The target is a kinase from Providencia, or possibly one domain of it.

Target sequence: MPMINAHTRMLDILQKTSTYFVEQTQKGLTHSLASVSNTYNQLYFSYINQDTNKDIDTFANALKNYSKEYISTYGALIGEGDYGRAYKLGSYVIKIALTEDSFQGSNSNCTRTSRITNEFNGSDYSREANLSNGEHVLVSKFIQGHSVTGKKVVEFMNSKDRVMYDIDSEGNVKEGSDKKLYLIDSDMVFYTKNHRKQSIASDEFHENLAVIADTYDIELSLRGWVD

The starting design is a helical minibinder of 89 residues: METSLEKVKDVLRRFLRGRGRLSPEEEKALLDRVTDRELDEAYAELDQRYQAVKSSKDGGSAEGREEKRELDDRMALIKFLRRRKRRRR

Predicted starting complex, target first:
Amino acid sequence: MPMINAHTRMLDILQKTSTYFVEQTQKGLTHSLASVSNTYNQLYFSYINQDTNKDIDTFANALKNYSKEYISTYGALIGEGDYGRAYKLGSYVIKIALTEDSFQGSNSNCTRTSRITNEFNGSDYSREANLSNGEHVLVSKFIQGHSVTGKKVVEFMNSKDRVMYDIDSEGNVKEGSDKKLYLIDSDMVFYTKNHRKQSIASDEFHENLAVIADTYDIELSLRGWVD
Amino acid sequence: METSLEKVKDVLRRFLRGRGRLSPEEEKALLDRVTDRELDEAYAELDQRYQAVKSSKDGGSAEGREEKRELDDRMALIKFLRRRKRRRR
Repeated sequence: MPMINAHTRMLDILQKTSTYFVEQTQKGLTHSLASVSNTYNQLYFSYINQDTNKDIDTFANALKNYSKEYISTYGALIGEGDYGRAYKLGSYVIKIALTEDSFQGSNSNCTRTSRITNEFNGSDYSREANLSNGEHVLVSKFIQGHSVTGKKVVEFMNSKDRVMYDIDSEGNVKEGSDKKLYLIDSDMVFYTKNHRKQSIASDEFHENLAVIADTYDIELSLRGWVD
Repeated sequence: METSLEKVKDVLRRFLRGRGRLSPEEEKALLDRVTDRELDEAYAELDQRYQAVKSSKDGGSAEGREEKRELDDRMALIKFLRRRKRRRR
């Protein structure tokens, strides 16, 4: 790239950031100083880290050089809850647990989540990683798309011999722009054993409960269900 | 003597069986049958079993991987119960 230096790169990032917010203002959207700063930082990250952003293994390995402060500065907060926060950084999502507000430390779910989401979405979807302080985190691809609930979720779970507790919650499964289904949140996804599959439930909700109970040796009797 | 894990399993069974049919008061009473300590003890027992399988010579086998998967899912159910208990307070 002839004629490009650090000064020119910074001006280009500033111009792209400005253009973005002019467009948002023309659409009638208001902006905060923090929103402008976050957009600049995300463009800066993408520009500086193009090579590490190309595949998930390279990106996950690079996280050992990043602190939480770095991720919160250059990433966009796209979700948070009782268990932690999710930041979009480049093409990837980094899920960072809150410290001790979950069971037995922040890292207890990364292995399970990576295994389940890779089983559904493909082996290159997610990785476990460590931050610069050794904190265990989850990295996944960012999926652009819309939430899917109900029967499609049940069919998606059944294709992998799994059950989801709350099939009507938004945000657990997305249909991507490629028209494929992706499991985004595996917290409420559980393994089933085929020999214990039940077919006596009168609706999908009870069928899901019966399958969960059957899997974990939790006796469920339809006769006592309402008593 | 009933262990914390056996007690947590019983509450899970009753909670799952009653889902969508319990009043908020009934749900809270059921969830209050287990303490945070009992949930922690049940989780720790499963985690001890998980670590034992992980460190065993057979931990990488198909059987060992399946057992770790089942233990992970059981531990996730305990976390779920804790989350529901906290939201009812």

The site on the target mixes aromatic side chains, including Phe103 on a helix and Phe190 and Tyr191 on a strand, with charged ones such as Arg112 and Arg115. Every structure here, and every gain, loss or tie, is computed rather than measured. Each trial makes replacements in the baseline, the best binder so far.

Trial 1 changes Arg19 to Leu, Asp72 to Tyr, Arg74 to Val and Lys79 to His. Modeling suggests that the binder loses much of its affinity. In the baseline, loop residue Arg19 hydrogen-bonds to target Tyr165, while on helix 4, Asp72 pairs with target Arg115, Arg74 meets target Tyr216 and Lys79 meets target Phe103. The variant cannot be placed reliably, so blaming the lost polar partners is an inference.

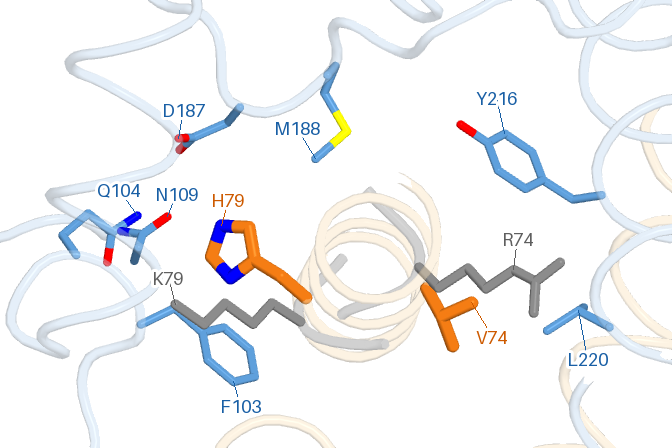
Lys79 to His and Arg74 to Val, with old side chains gray, new ones orange, and target residues, including Phe103 and Tyr216, blue. The close-ups each come from a single predicted structure, whose polar contacts are dashed; a bond that most other predictions lack is treated as absent in the text.

Trial 2 makes Leu16 to Val, Asp73 to Ile, Leu77 to Tyr and Arg82 to Val. Predicted binding afterward is sharply reduced. Binder Asp73 forms a salt bridge with target Arg112 and hydrogen-bonds to the backbone of target Tyr191. An isoleucine side chain can do neither, which may explain why no dependable complex emerges.

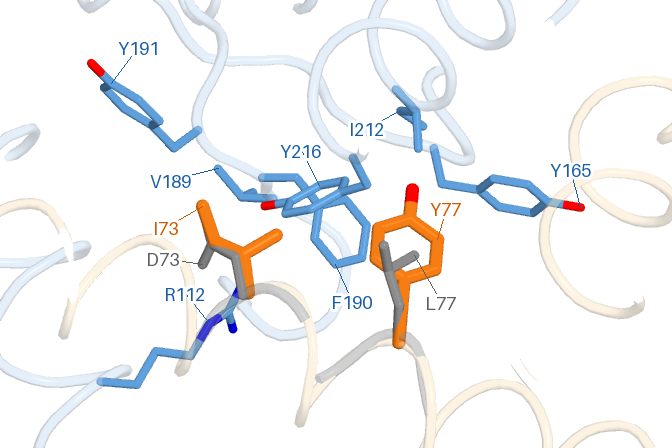
Asp73 to Ile and Leu77 to Tyr, overlaid on the earlier pose near target Arg112 and Phe190.

In trial 3, as long as Gly18 to Asp, Arg19 to Tyr, Leu39 to Phe and Arg82 to Leu are included together, the binder is expected to underperform the baseline. Its placement becomes uncertain. Losing flexible Gly18 at the end of helix 1 could disturb the adjoining loop, where Arg19 lies against target Tyr165, Phe205 and Leu209.

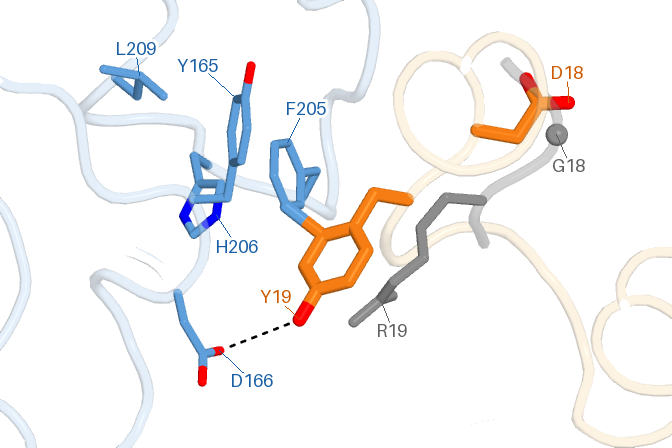
Arg19 to Tyr and Gly18 to Asp near target Tyr165 and Phe205.

Trial 4 combines Leu16 to Lys, Arg69 to Trp, Asp73 to Trp and Lys79 to Leu. Benchmarked against the baseline, it ranks far lower for predicted binding. Replacing binder Arg69 removes a positive charge near target Arg115 and Arg162, but any relief is probably outweighed by added bulk and the loss of Asp73's bonds. The new contacts are unresolved.

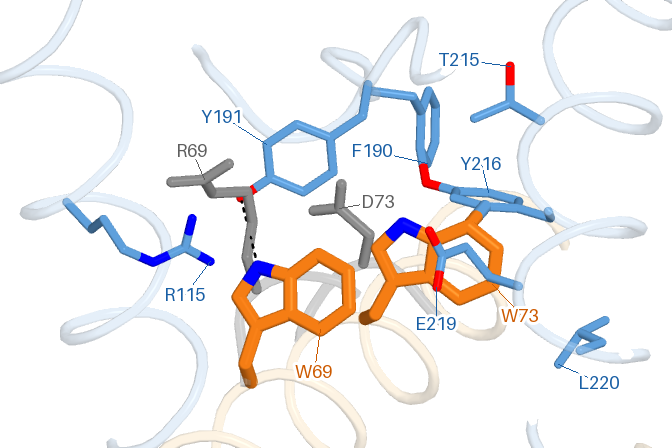
Asp73 to Trp and Arg69 to Trp near target Arg115, Tyr191 and Tyr216.

In trial 5, judged against the baseline, Arg13 to Phe with Arg87 to Tyr confers essentially no change in modeled binding. On helix 1, position 13 gives up its contact with target Ile218, while position 87 still only grazes target Asp82. The binder shifts, and its Arg21 leaves target His206, suggesting that these contacts are dispensable. The starting design remains the baseline.

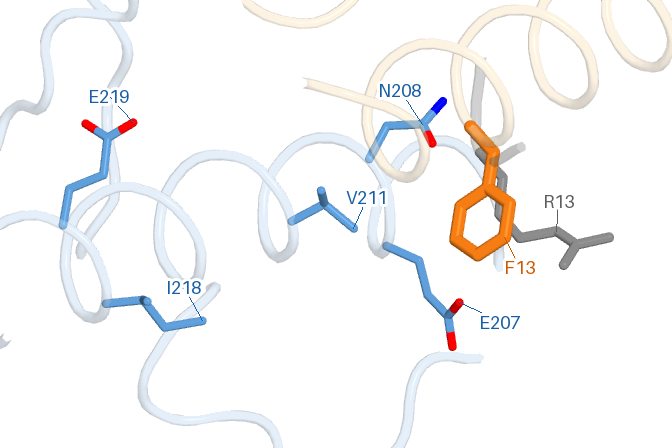
Arg13 to Phe near target Val211 and Ile218.

The short version for trial 6, Phe15 to Glu with Arg17 to Lys: worse predicted binding. In the baseline, Phe15 brushes target Tyr165 and Arg17 rests on target Leu220. Trading a hydrophobic ring for a charge might unsettle helix 1, though there is no trustworthy pose to confirm it.

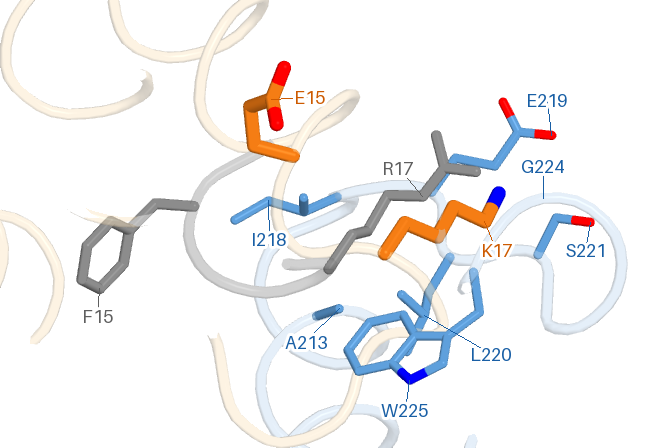
Arg17 to Lys and Phe15 to Glu, overlaid on the earlier pose near target Ile218 and Leu220.

Trial 7 changes Lys9 to Thr and Arg13 to Gln, both on helix 1. Modeling suggests a large gain in affinity. Thr9 settles against target Trp225, where lysine had no lasting contact, and Gln13 lets go of target Ile218. The binder repositions: its Phe15 reaches target Leu209, and its Arg19 exchanges target Tyr165 for a salt bridge with target Asp214. Threonine's methyl group may suit the tryptophan ring, but neither replacement is tested alone. Both carry forward.

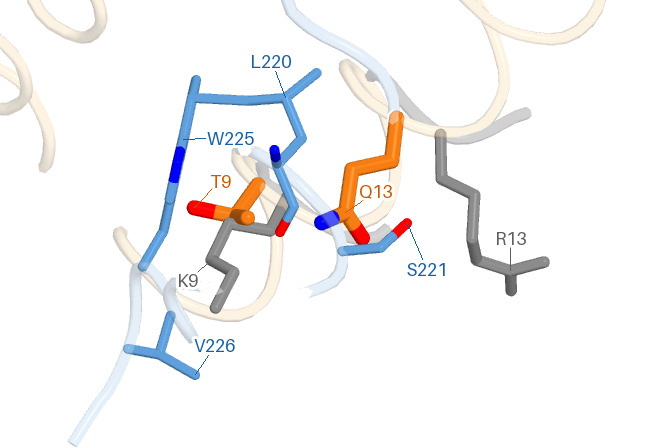
Arg13 to Gln and Lys9 to Thr near target Leu220 and Trp225, with the old binder overlaid on the new pose.

Trial 8 makes Leu16 to Arg, Tyr43 to Pro, Asp72 to Gln and Ala76 to Asp. Computed binding afterward is greatly reduced, with no clear pose. Charges replace the binder's nonpolar contacts with target Leu209 (from Leu16) and Phe190 (from Ala76). Proline may also distort helix 3 where it meets target Phe103.

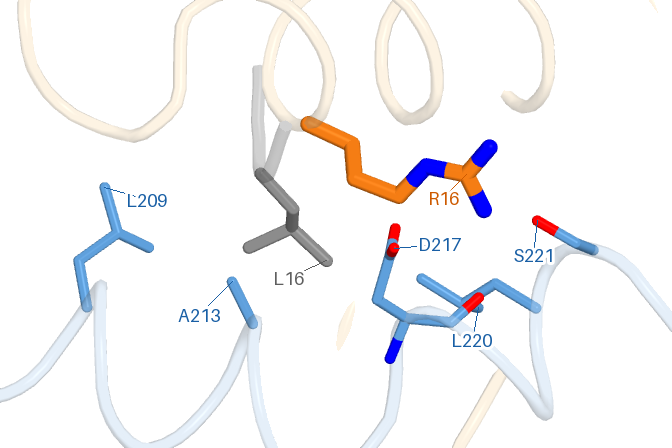
Leu16 to Arg, overlaid on the earlier pose near target Leu209 and Ala213.

In trial 9, as long as it carries Asp72 to Tyr and Arg87 to Glu, the binder is predicted to fall far below the baseline. Arg87 has no stable partner on the target, whereas Asp72 bridges target Arg112 and Arg115. Losing that acid is the likelier cause, although the variant's placement is uncertain.

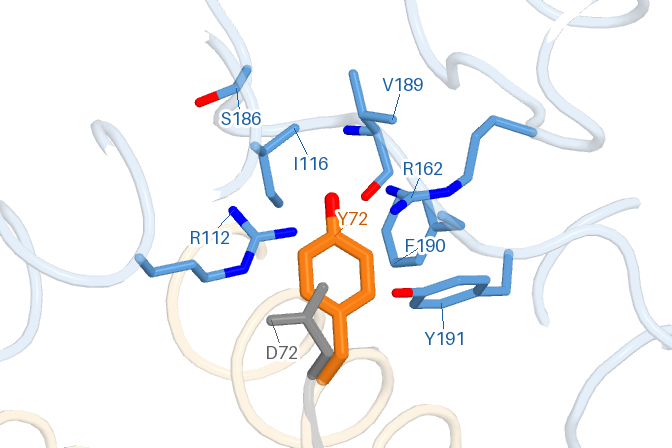
Asp72 to Tyr, overlaid on the earlier pose near target Arg112 and Tyr191.

Trial 10 pairs Met75 to Ile with Phe80 to Asn. Set against the baseline, it ranks far lower for modeled binding. Met75 lies along target Arg112, and Phe80 sits among target Tyr165, Met188, Phe205 and Leu209. No reliable complex results, plausibly because small, polar asparagine cannot fill that hydrophobic patch.

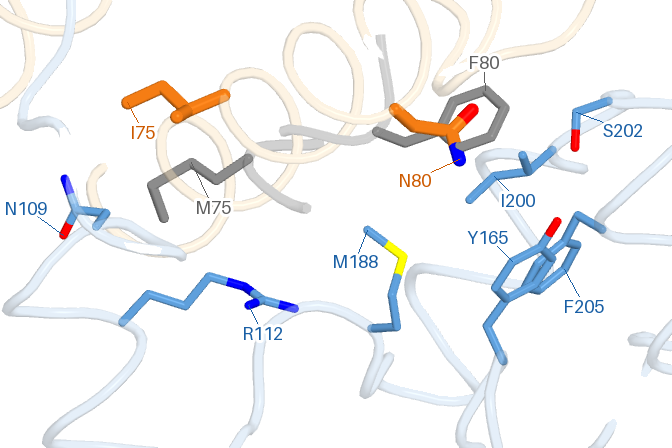
Phe80 to Asn and Met75 to Ile near target Arg112, Tyr165 and Met188.

Trial 11 introduces Glu6 to Thr, Glu66 to Tyr, Asp73 to Ile and Leu77 to Asp. Judged against the baseline, the set confers much weaker predicted binding. It removes Glu66's salt bridge to target Lys193 and Asp73's hydrogen bonds, and puts a charge where Leu77 covers target Phe190. Without a credible pose, any of these could be responsible.

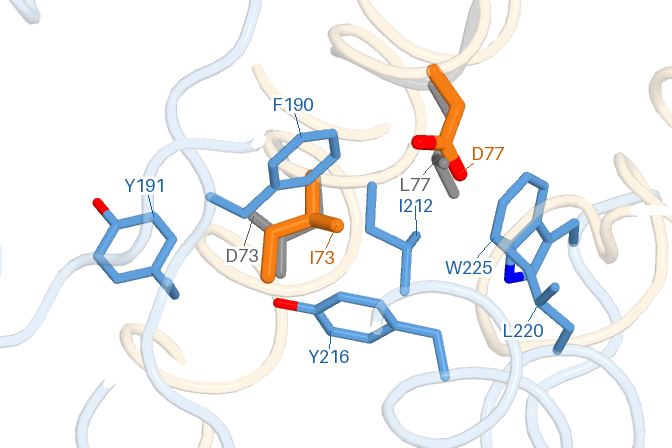
Asp73 to Ile and Leu77 to Asp, overlaid on the earlier pose near target Phe190 and Tyr191.

In brief, trial 12, Arg17 to Asn with Arg69 to Leu, gives far worse expected binding. Position 17 still lacks a steady partner and position 69 still touches target Tyr191, so local contacts do not explain the drop. It may reflect a shift that separates binder Phe15, Arg19 and Arg74 from target Leu209, Asp214 and Trp225.

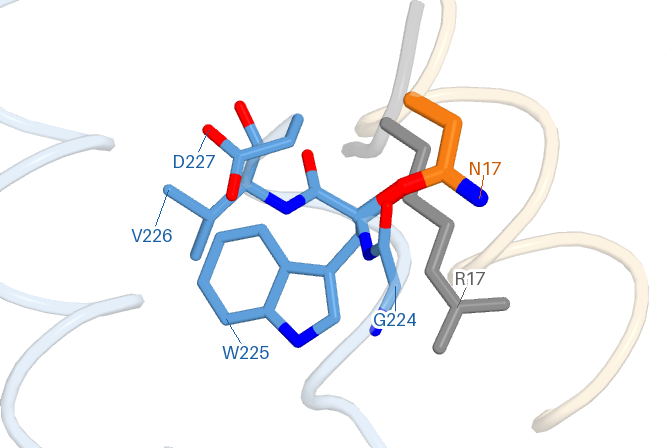
Arg17 to Asn near target Trp225, with the old binder overlaid on the new pose.

Trial 13 changes Phe15 to Arg and Arg19 to Ala. Modeling suggests a large loss of affinity. Phe15 had nestled against target Phe205 and Leu209, and Arg19 had paired with target Asp214. Neither new side chain holds a contact, and the shifted binder also loses helix 3 contacts with target Ser108.

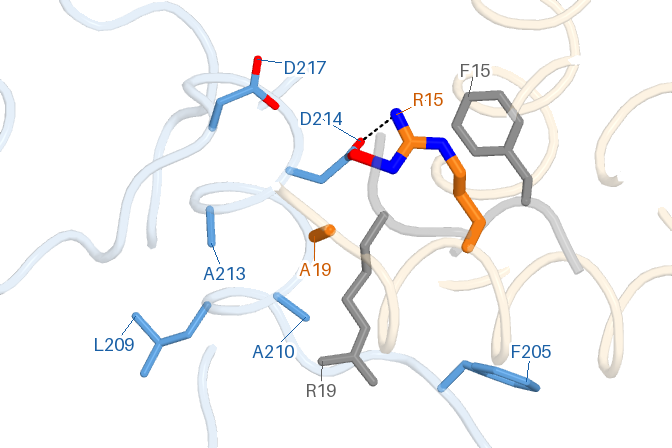
Arg19 to Ala and Phe15 to Arg near target Phe205, Leu209 and Asp214.

Trial 14 makes Tyr43 to Phe, Asp47 to Glu, Arg74 to His and Arg84 to Glu. Predicted binding afterward is improved. On helix 3, Phe43 keeps tyrosine's contacts and adds target Arg112. Glu47 trades a hydrogen bond to target Ser108 for a salt bridge with target Arg115, probably through its longer reach. These gains may outweigh His74's fainter contact with target Trp225, position 84's departure from target Phe205 and the loss of binder Arg19's salt bridge. All four replacements enter the baseline together.

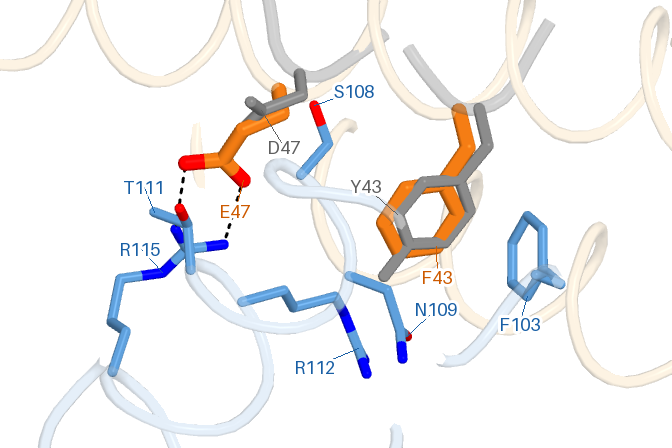
Tyr43 to Phe and Asp47 to Glu near target Phe103, Ser108, Arg112 and Arg115.

In trial 15, so long as Leu12 to Met, Asp73 to Ile, Lys79 to Glu and Arg82 to Ile are present, the binder is expected to trail the baseline badly. Asp73's bond to the target Tyr191 backbone is forfeited, and Lys79's attraction to target Asp187 could turn into repulsion. The resulting arrangement is undetermined.

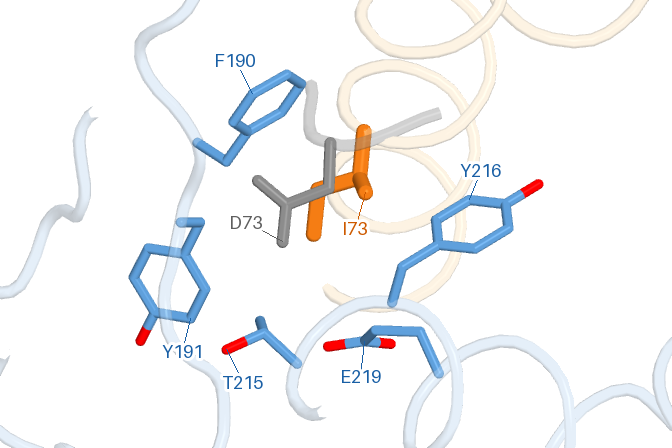
Asp73 to Ile near target Phe190, Tyr191 and Tyr216.

Trial 16 combines Leu39 to Phe, Leu46 to Phe, Asp72 to Gln and Arg86 to Lys. Benchmarked against the baseline, it ranks far lower for computed binding. Gln72 hydrogen-bonds to target Arg115 but cannot keep aspartate's salt bridges. As the binder moves, Phe46 finds target Trp225, while Phe43 leaves target Ser108, Asn109 and Arg112. Neutral hydrogen bonding appears a poor substitute for charge here.

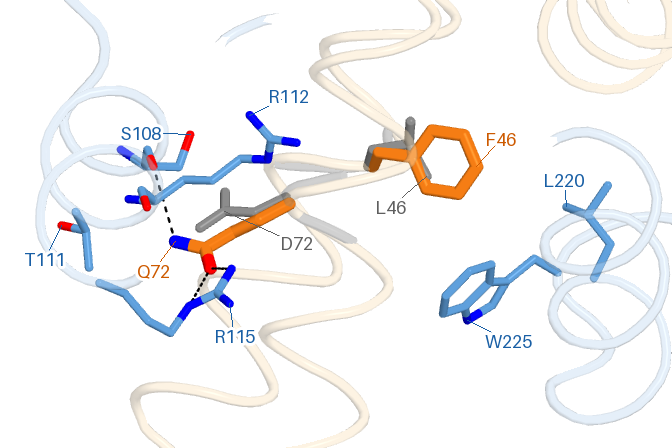
Asp72 to Gln and Leu46 to Phe near target Arg112, Arg115 and Trp225, with the old binder overlaid on the new pose.

The best design overall comes from trial 14 and is predicted to bind far better than the start. It carries Lys9 to Thr, Arg13 to Gln, Tyr43 to Phe, Asp47 to Glu, Arg74 to His and Arg84 to Glu.

Final sequence: METSLEKVTDVLQRFLRGRGRLSPEEEKALLDRVTDRELDEAFAELEQRYQAVKSSKDGGSAEGREEKRELDDHMALIKFLRREKRRRR

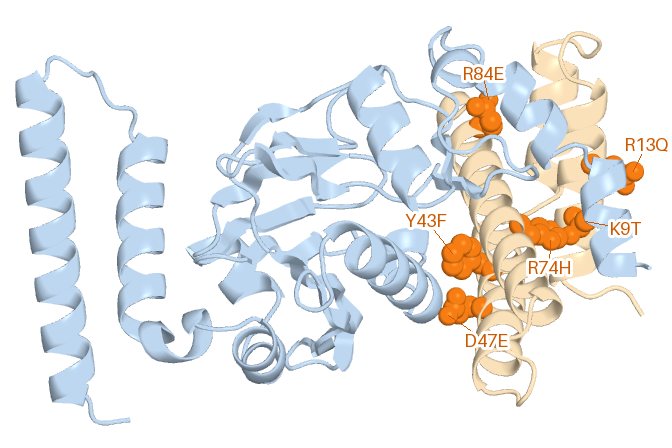
The final complex, with the target pale blue, the binder pale orange and side chains that differ from the start as orange spheres.

The predictions favor an interface carried by binder helix 4 and supported by helix 3, though every trial changes several residues, so individual preferences are inferred. Acids suit binder positions 72 and 47, facing the target's Arg112 and Arg115 patch, and aspartate at 73 suits the target Tyr191 backbone. Binder Lys79 and Arg83 complement target Asp187 and Asp166. Nonpolar side chains fit at 76 and 77 over target Phe190, as do aromatic rings at 43, beside target Phe103, and 80, beside target Tyr165 and Met188. On helix 1, the uncharged pair Thr9 and Gln13 is favored. The predictions argue against removing the acids at 72 or 73, putting charges at 15, 16, 76 or 77, and making position 80 small and polar.